# Designing a nanobody against a (2Fe-2S) ferredoxin domain

The nanobody covers an exposed strand, a neighbouring helix and the surrounding loops of its target, a (2Fe-2S) ferredoxin domain-containing protein from Nitrobacteraceae. This surface mixes hydrophobic side chains with charged ones.

Target sequence: MPEKSSKSASPMLVRPRRAAPVLVCRKCLKRSDEGRDVGRALKSELKARRPDGLKPAKLVMTGCFGLCPKRSIVVASGASLQRQEYVLVEDRDQVPRALALLNGERDG

Starting nanobody: QVQLQESGGGLVQPGGSLRLSCAASGLTSSNYSMGWFRQAPGKEREFVAMISSSGDSTDYADSVKGRFTISRDNGKNTVYLQMDSLKPEDTAVYYCAAGALIISGRGLRLGADSWGQGTQVTVSS

Here is the predicted structure of the unmutated complex.
Amino acid sequence: MPEKSSKSASPMLVRPRRAAPVLVCRKCLKRSDEGRDVGRALKSELKARRPDGLKPAKLVMTGCFGLCPKRSIVVASGASLQRQEYVLVEDRDQVPRALALLNGERDG
Amino acid sequence: QVQLQESGGGLVQPGGSLRLSCAASGLTSSNYSMGWFRQAPGKEREFVAMISSSGDSTDYADSVKGRFTISRDNGKNTVYLQMDSLKPEDTAVYYCAAGALIISGRGLRLGADSWGQGTQVTVSS
């Protein structure tokens, strides 16, 4: 029988074999046909990206970030939020650039 | 990949005007948000102005508001920076940049991933 360790209630640390999720405002996606198209493009592009040793990131829909842009979709990642930055996606053709920015791929 | 070429820099006296141009080329250049940054000697590169890919949204650094105007002509894939009421402190190398919109603590900004070579603007008597 496995010995049950003392339960001092320390949480477990897990390192999943999947890239960190990308977060998108649910309301932005549902506001328009452009928003839904951006959502489909985000899912498709994330599935196409294969980081070494990791499964593709999941697109996670969130509640409002409190920014409420009229014509763009708010997207974030853990890394971008640590920089206090949100990427605004205006149409599906911007999705590859948006994902690169979330990963910190910029010079300015 | 977008490629950027600036033009229009030069020497001008205080109170004068210049118009910078940035020609973009590439299959998706019309889908880029674009902008201008500048770097004076001994200083960090700083944001000047940005314009969204549609042209509907612009923002400016506080130091240039009311004096500089960014615009774009997507038919020519060109972004312009009209610089009026120039001051010696505007002296810098001005860089065109392309990328995506971001929101940060200072408002709408450009998350740049492509840069031009820079054009010198010198404001002196």

The target's strand spans E85 to L88, and its helix presents D93, Q94, R97, A98 and L101. Numbering is sequential along each chain, with no antibody scheme, and both chains have an L101. All structures and binding effects here are predicted by computation, not measured in a laboratory. Each design modifies the running best, initially the starting nanobody.

## Design 1

What do N31Q and Y32D do in the binder's CDR1?

Prediction: The pair is predicted to diminish binding and is dropped. Originally, N31 hydrogen-bonds to target D93, Q94 and R97, while Y32 rests against R97. The variant cannot be placed confidently, so neither mutation can be singled out.

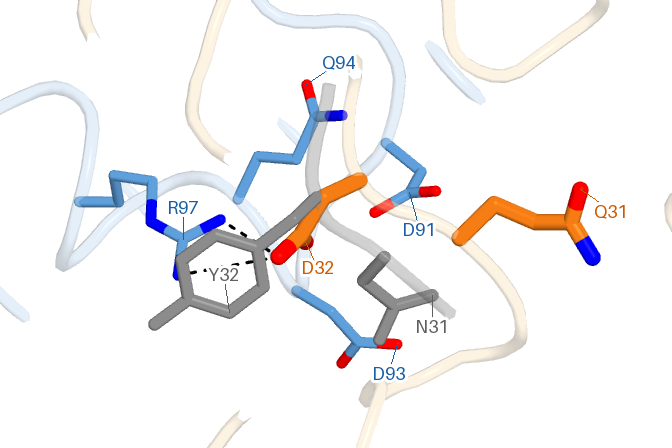
N31Q and Y32D near target D91, D93, Q94 and R97, with old side chains gray, new ones orange and target residues blue. These views use one predicted model apiece and draw its polar contacts as dashes; the description keeps to bonds found in a majority of the models.

## Design 2

How does Y32L fare alongside G111P in CDR3?

Prediction: This is a poorer predicted binder, so the start stands. Y32 had leaned on target R97, and G111 had grazed target L101 and R106; their replacements' contacts are uncertain. Losing the ring or stiffening the backbone could be responsible.

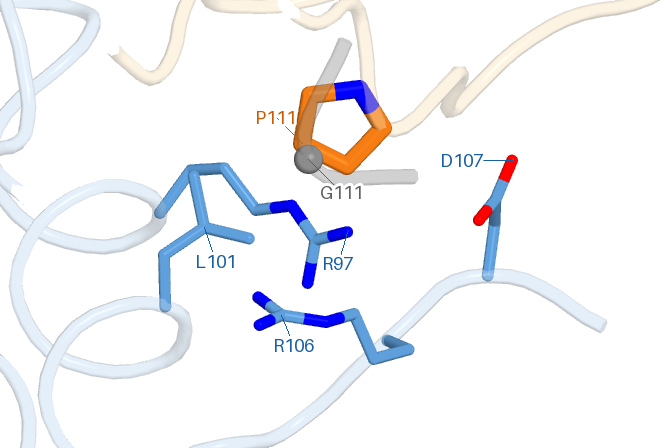
G111P beside target R97, L101, R106 and D107.

## Design 3

What follows from S54N in CDR2?

Prediction: Predicted binding is about the same, and serine stays. Either residue only brushes target E90, suggesting a peripheral side chain. Elsewhere, binder A100 gains contact with target R97, while framework W115 loses target G108.

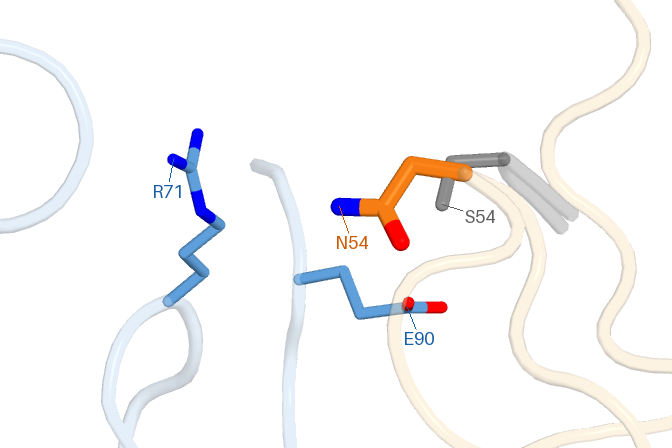
S54N near target R71 and E90.

## Design 4

What does adding a methyl group through G111A do?

Prediction: It is predicted to boost binding, giving a new running best. Alanine settles against target L101, which glycine hardly reached. This hydrophobic contact plausibly outweighs losing the hydrogen bond from N31 to target D93 and the contact of W115 with target G108.

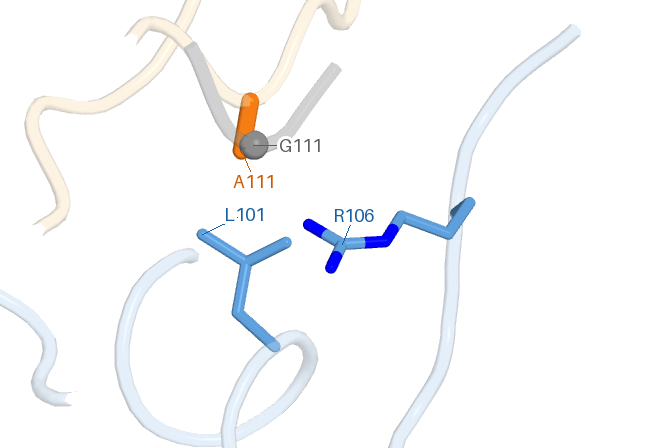
G111A with target L101 and R106.

## Design 5

How does the binder respond to S33G in CDR1 and L101F in CDR3?

Prediction: It becomes a far poorer predicted binder, and both are discarded. Binder L101 had met target L88 through both backbone hydrogen bonding and packing, while S33 skimmed target E90. No reliable arrangement emerges. Phenylalanine may disturb the strand pairing, or glycine may loosen CDR1.

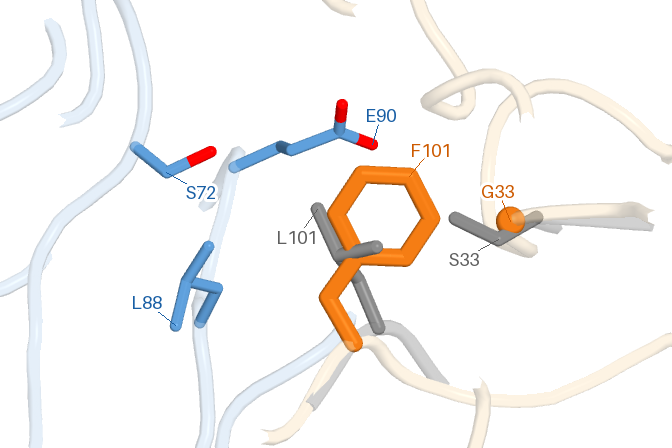
L101F and S33G near target S72, L88 and E90.

## Design 6

What happens with S52R in CDR2 and G105S in CDR3?

Prediction: Together they are predicted to diminish binding sharply, and neither is kept. S52 and G105 had only lightly touched target E90 and Q84, respectively. Either site may lack room, but the variant's placement is too uncertain to tell.

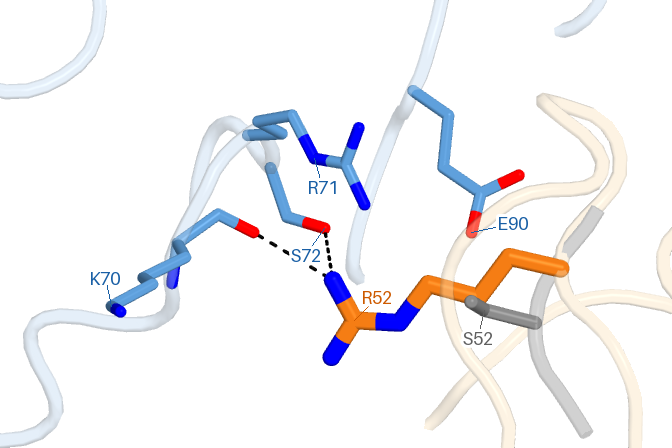
S52R among target K70, R71, S72 and E90.

## Design 7

What comes of enlarging two side chains, with S53R in CDR2 and A100L in CDR3?

Prediction: A better predicted binder results and becomes the running best. R53 loses serine's side-chain hydrogen bond to target E90 but keeps the backbone one and adds a salt bridge to target D91. L100 lies across target Q94, R97, A98 and L101, covering a helix face that alanine scarcely reached. Both charge pairing and hydrophobic burial could contribute.

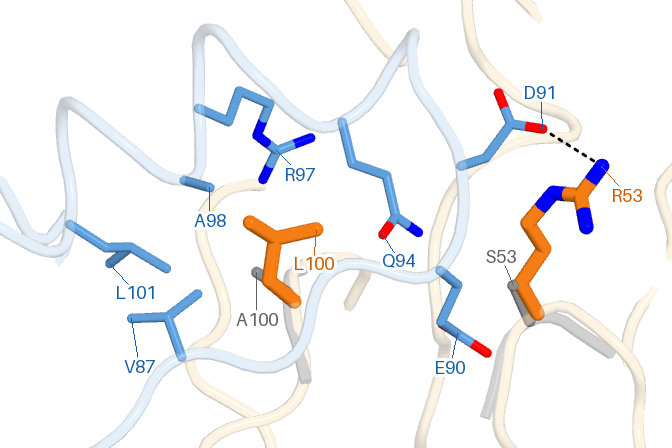
S53R and A100L with target V87, E90, D91, Q94, R97, A98 and L101.

## Design 8

How does G107Q in the binder's CDR3 fare?

Prediction: It is predicted to boost binding and is carried forward. Neither residue contacts the target consistently, so direct contacts offer no explanation. Binder L101 and I103 gain packing against target E90 and Y86, respectively, perhaps through a change in loop shape.

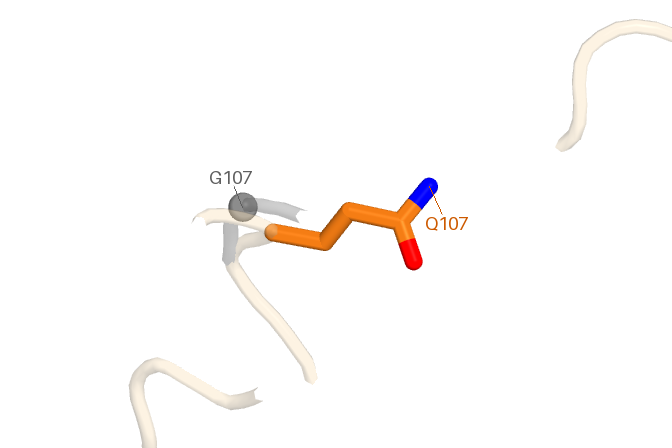
G107Q, with no target residue near enough to draw.

## Design 9

What is the effect of A112Y in CDR3?

Prediction: Tyrosine makes a poorer predicted binder, so alanine remains. Alanine grazes target D107 and G108; tyrosine adds only glancing contacts with target R97 and R106, while binder L101 loses target E90. The ring apparently finds nowhere to settle.

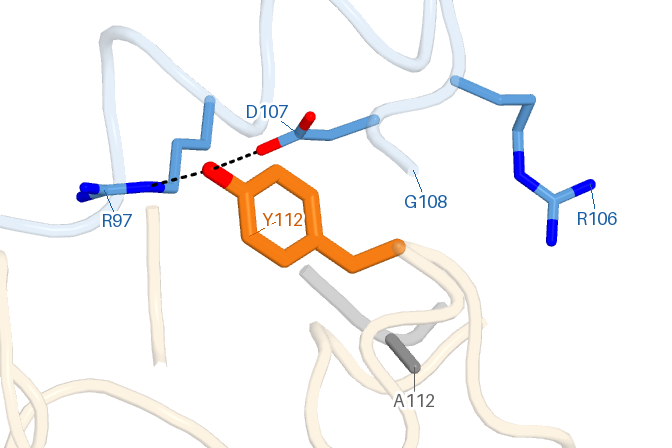
A112Y near target R97, R106, D107 and G108.

## Design 10

What if the reversion R53S accompanies A111N?

Prediction: Predicted binding holds roughly level, and the running best is unchanged. S53 hydrogen-bonds to target E90 and Q94 in place of arginine's packing, and N111 still meets target L101. Binder S54 gains a backbone hydrogen bond to E90, while binder L101 and D113 lose packing on target E90 and R97. Arginine seems dispensable, though N111 could mask its loss.

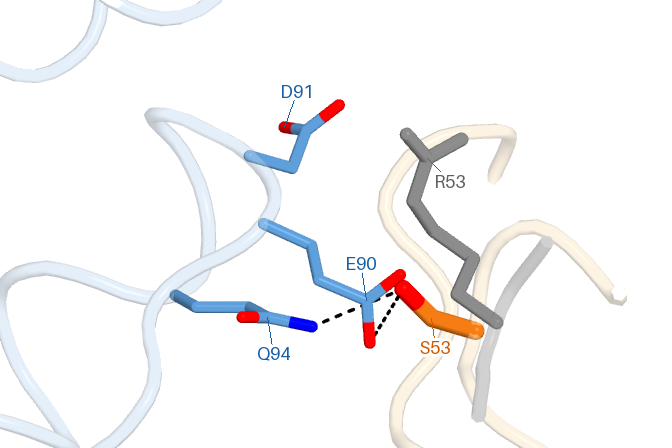
R53S beside target E90, D91 and Q94.

## Design 11

How does CDR2 respond to S52Y?

Prediction: The mutation is predicted to diminish binding and is set aside. Serine's faint contact with target E90 disappears, tyrosine finds no lasting partner, and binder L101 also loses E90. Position 52 may prefer a small residue.

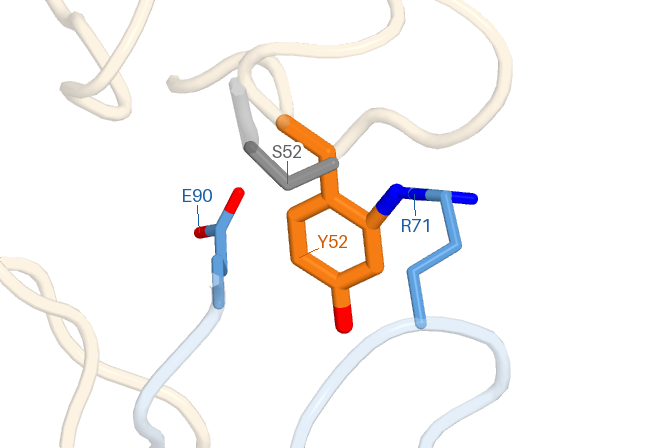
S52Y with target R71 and E90.

## Design 12

What do the adjacent CDR3 mutations L101K and I102F do?

Prediction: They yield a much poorer predicted binder and are dropped. Binder L101 and I102 had rested on the target strand at L88 and V87; the variant has no trustworthy placement. Charge or extra bulk probably fits these hydrophobic partners badly.

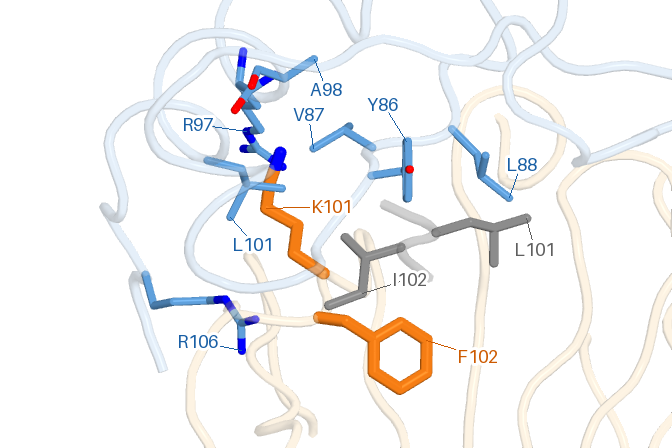
I102F and L101K, laid onto the earlier design's pose, with target Y86, V87, L88, R97, A98, L101 and R106.

## Design 13

What about I102W alone?

Prediction: It is predicted to diminish binding greatly, so isoleucine stays. Tryptophan exchanges target V87 for target E85, L101 and R106, and binder L101 loses target E90. A compact fit against V87 appears to matter more than a wider reach.

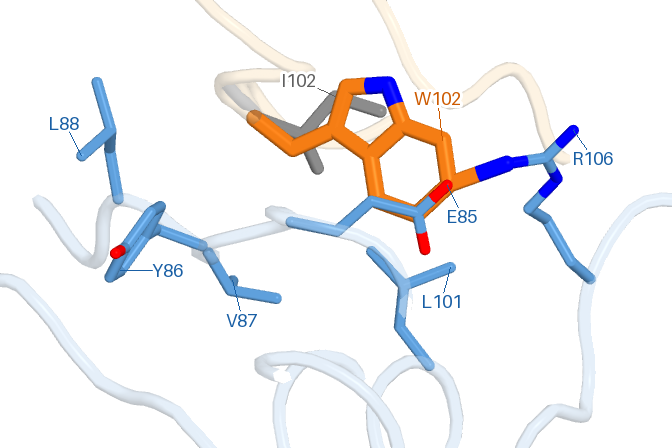
I102W among target E85, Y86, V87, L88, L101 and R106.

## Design 14

How does L100Y in CDR3 compare with the running best?

Prediction: It is a poorer predicted binder, and leucine is retained. Tyrosine keeps target Q94, R97 and L101 but misses A98, and binder D113 stops packing against R97. Branched leucine may match the helix better than a flat ring.

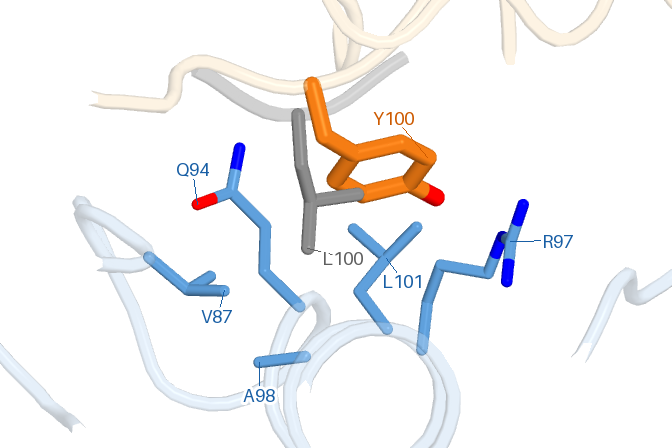
L100Y near target V87, Q94, R97, A98 and L101.

## Design 15

What results from N31S and S33P in CDR1?

Prediction: The pair is predicted to boost binding and joins the running best. S31 keeps the backbone hydrogen bond to target Q94 but loses asparagine's bond to D93, while P33 gives up serine's bond to target E90. These losses do not explain the gain. Proline might steady the loop, but its effect is not isolated.

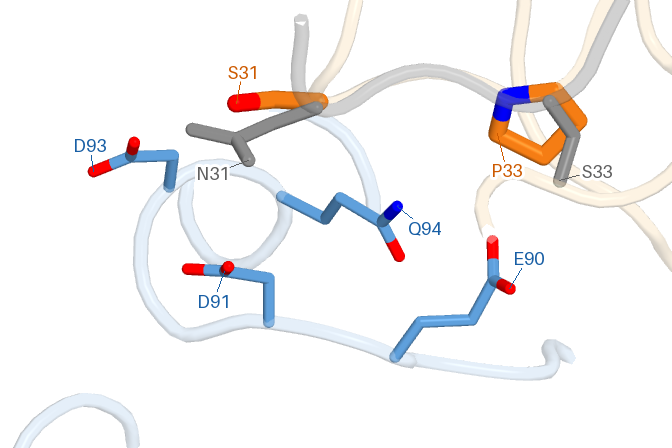
N31S and S33P with target E90, D91, D93 and Q94.

## Design 16

What do T28A in CDR1 and R109K in CDR3 do?

Prediction: They leave predicted binding essentially unchanged and are not adopted. Position 28 loses a marginal contact with target D93, and neither residue at 109 engages the target steadily, consistent with minor roles.

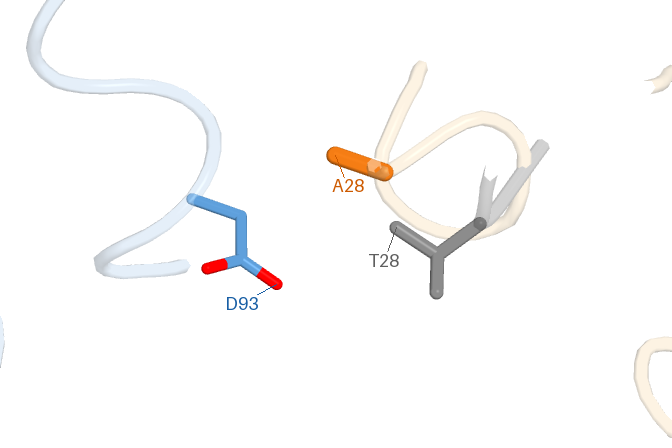
T28A near target D93.

## Design 17

How do two arginines, S52R and I102R, affect the binder?

Prediction: The result is a far poorer predicted binder, and neither is kept. Where serine grazed target E90, R52 forms a salt bridge, also hydrogen-bonding to target S72 and the K70 backbone. R102 leaves target V87 for salt bridges with target E85 and D107, close to the positively charged R106. The new polar contacts may not repay the lost hydrophobic fit and added repulsion.

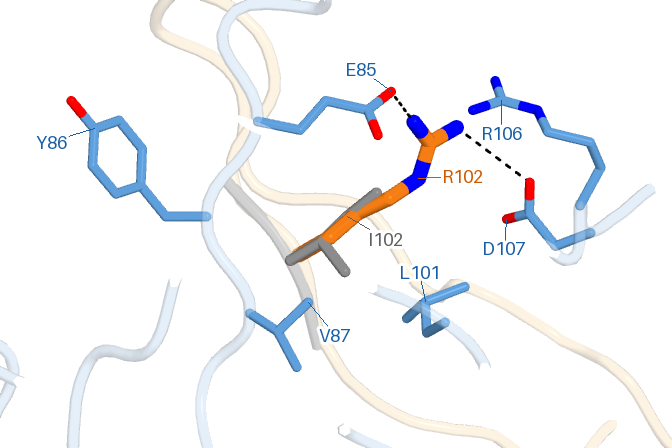
I102R among target E85, Y86, V87, L101, R106 and D107.

## Design 18

What happens with R53P in CDR2 and D113P in CDR3?

Prediction: The prolines are predicted to diminish binding severely and are discarded. R53 had touched target D91 and made a backbone hydrogen bond to E90, while D113 formed a salt bridge with target R97. The new arrangement is uncertain, but proline lacks both a backbone NH and a charge, so either site could suffer.

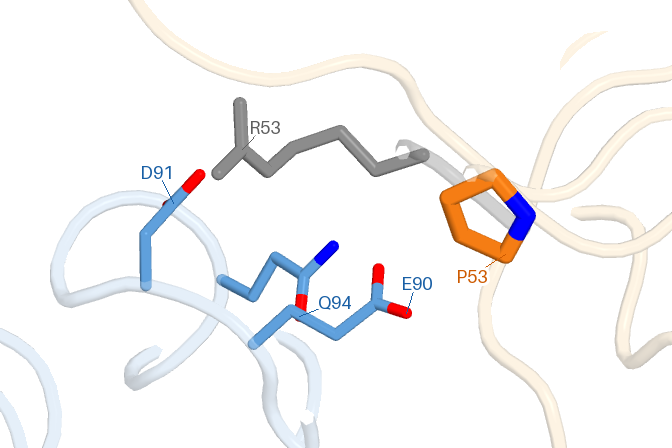
R53P beside target E90, D91 and Q94.

## What this target wants

The overall best is design 15, carrying N31S, S33P, S53R, A100L, G107Q and G111A. It is a far better predicted binder than the start, with an interface modelled at moderate confidence.

Final sequence: QVQLQESGGGLVQPGGSLRLSCAASGLTSSSYPMGWFRQAPGKEREFVAMISRSGDSTDYADSVKGRFTISRDNGKNTVYLQMDSLKPEDTAVYYCAAGLLIISGRQLRLAADSWGQGTQVTVSS

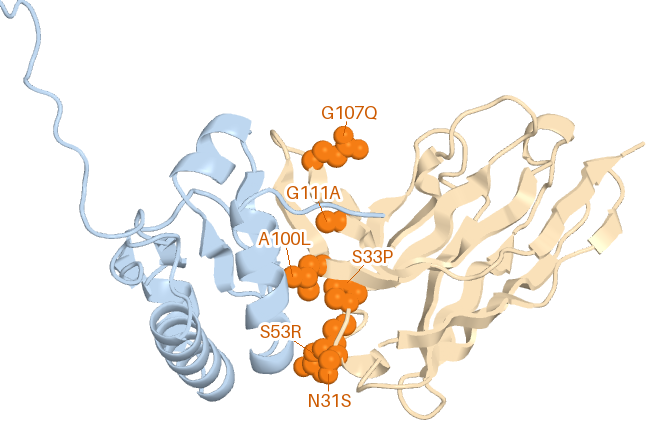
The final complex, with the target pale blue, the binder pale orange and side chains that differ from the start as orange spheres.

The predictions favor a CDR3 that pairs with the target's backbone, joining binder L101, I103 and G105 to target L88, Y86 and Q84. Aliphatic side chains fill out the fit: binder L101 and I103 on target L88, I102 on V87, L100 across the helix, and A111 against target L101.

Around this core, binder D56 and D113 supply negative charges for target R71 and R97. Binder positions 31, 53 and 54 hold target Q94 and E90 through backbone hydrogen bonds and allow some side-chain variety. The predictions also favor Q107 and the S31 and P33 combination, possibly for loop shape.

They favor avoiding aromatic residues at binder positions 100, 102 and 112, and bulk at 52. On the less certain evidence of paired mutations, they also favor keeping Y32, keeping 101 and 102 aliphatic and uncharged, and leaving proline out of 53 and 113.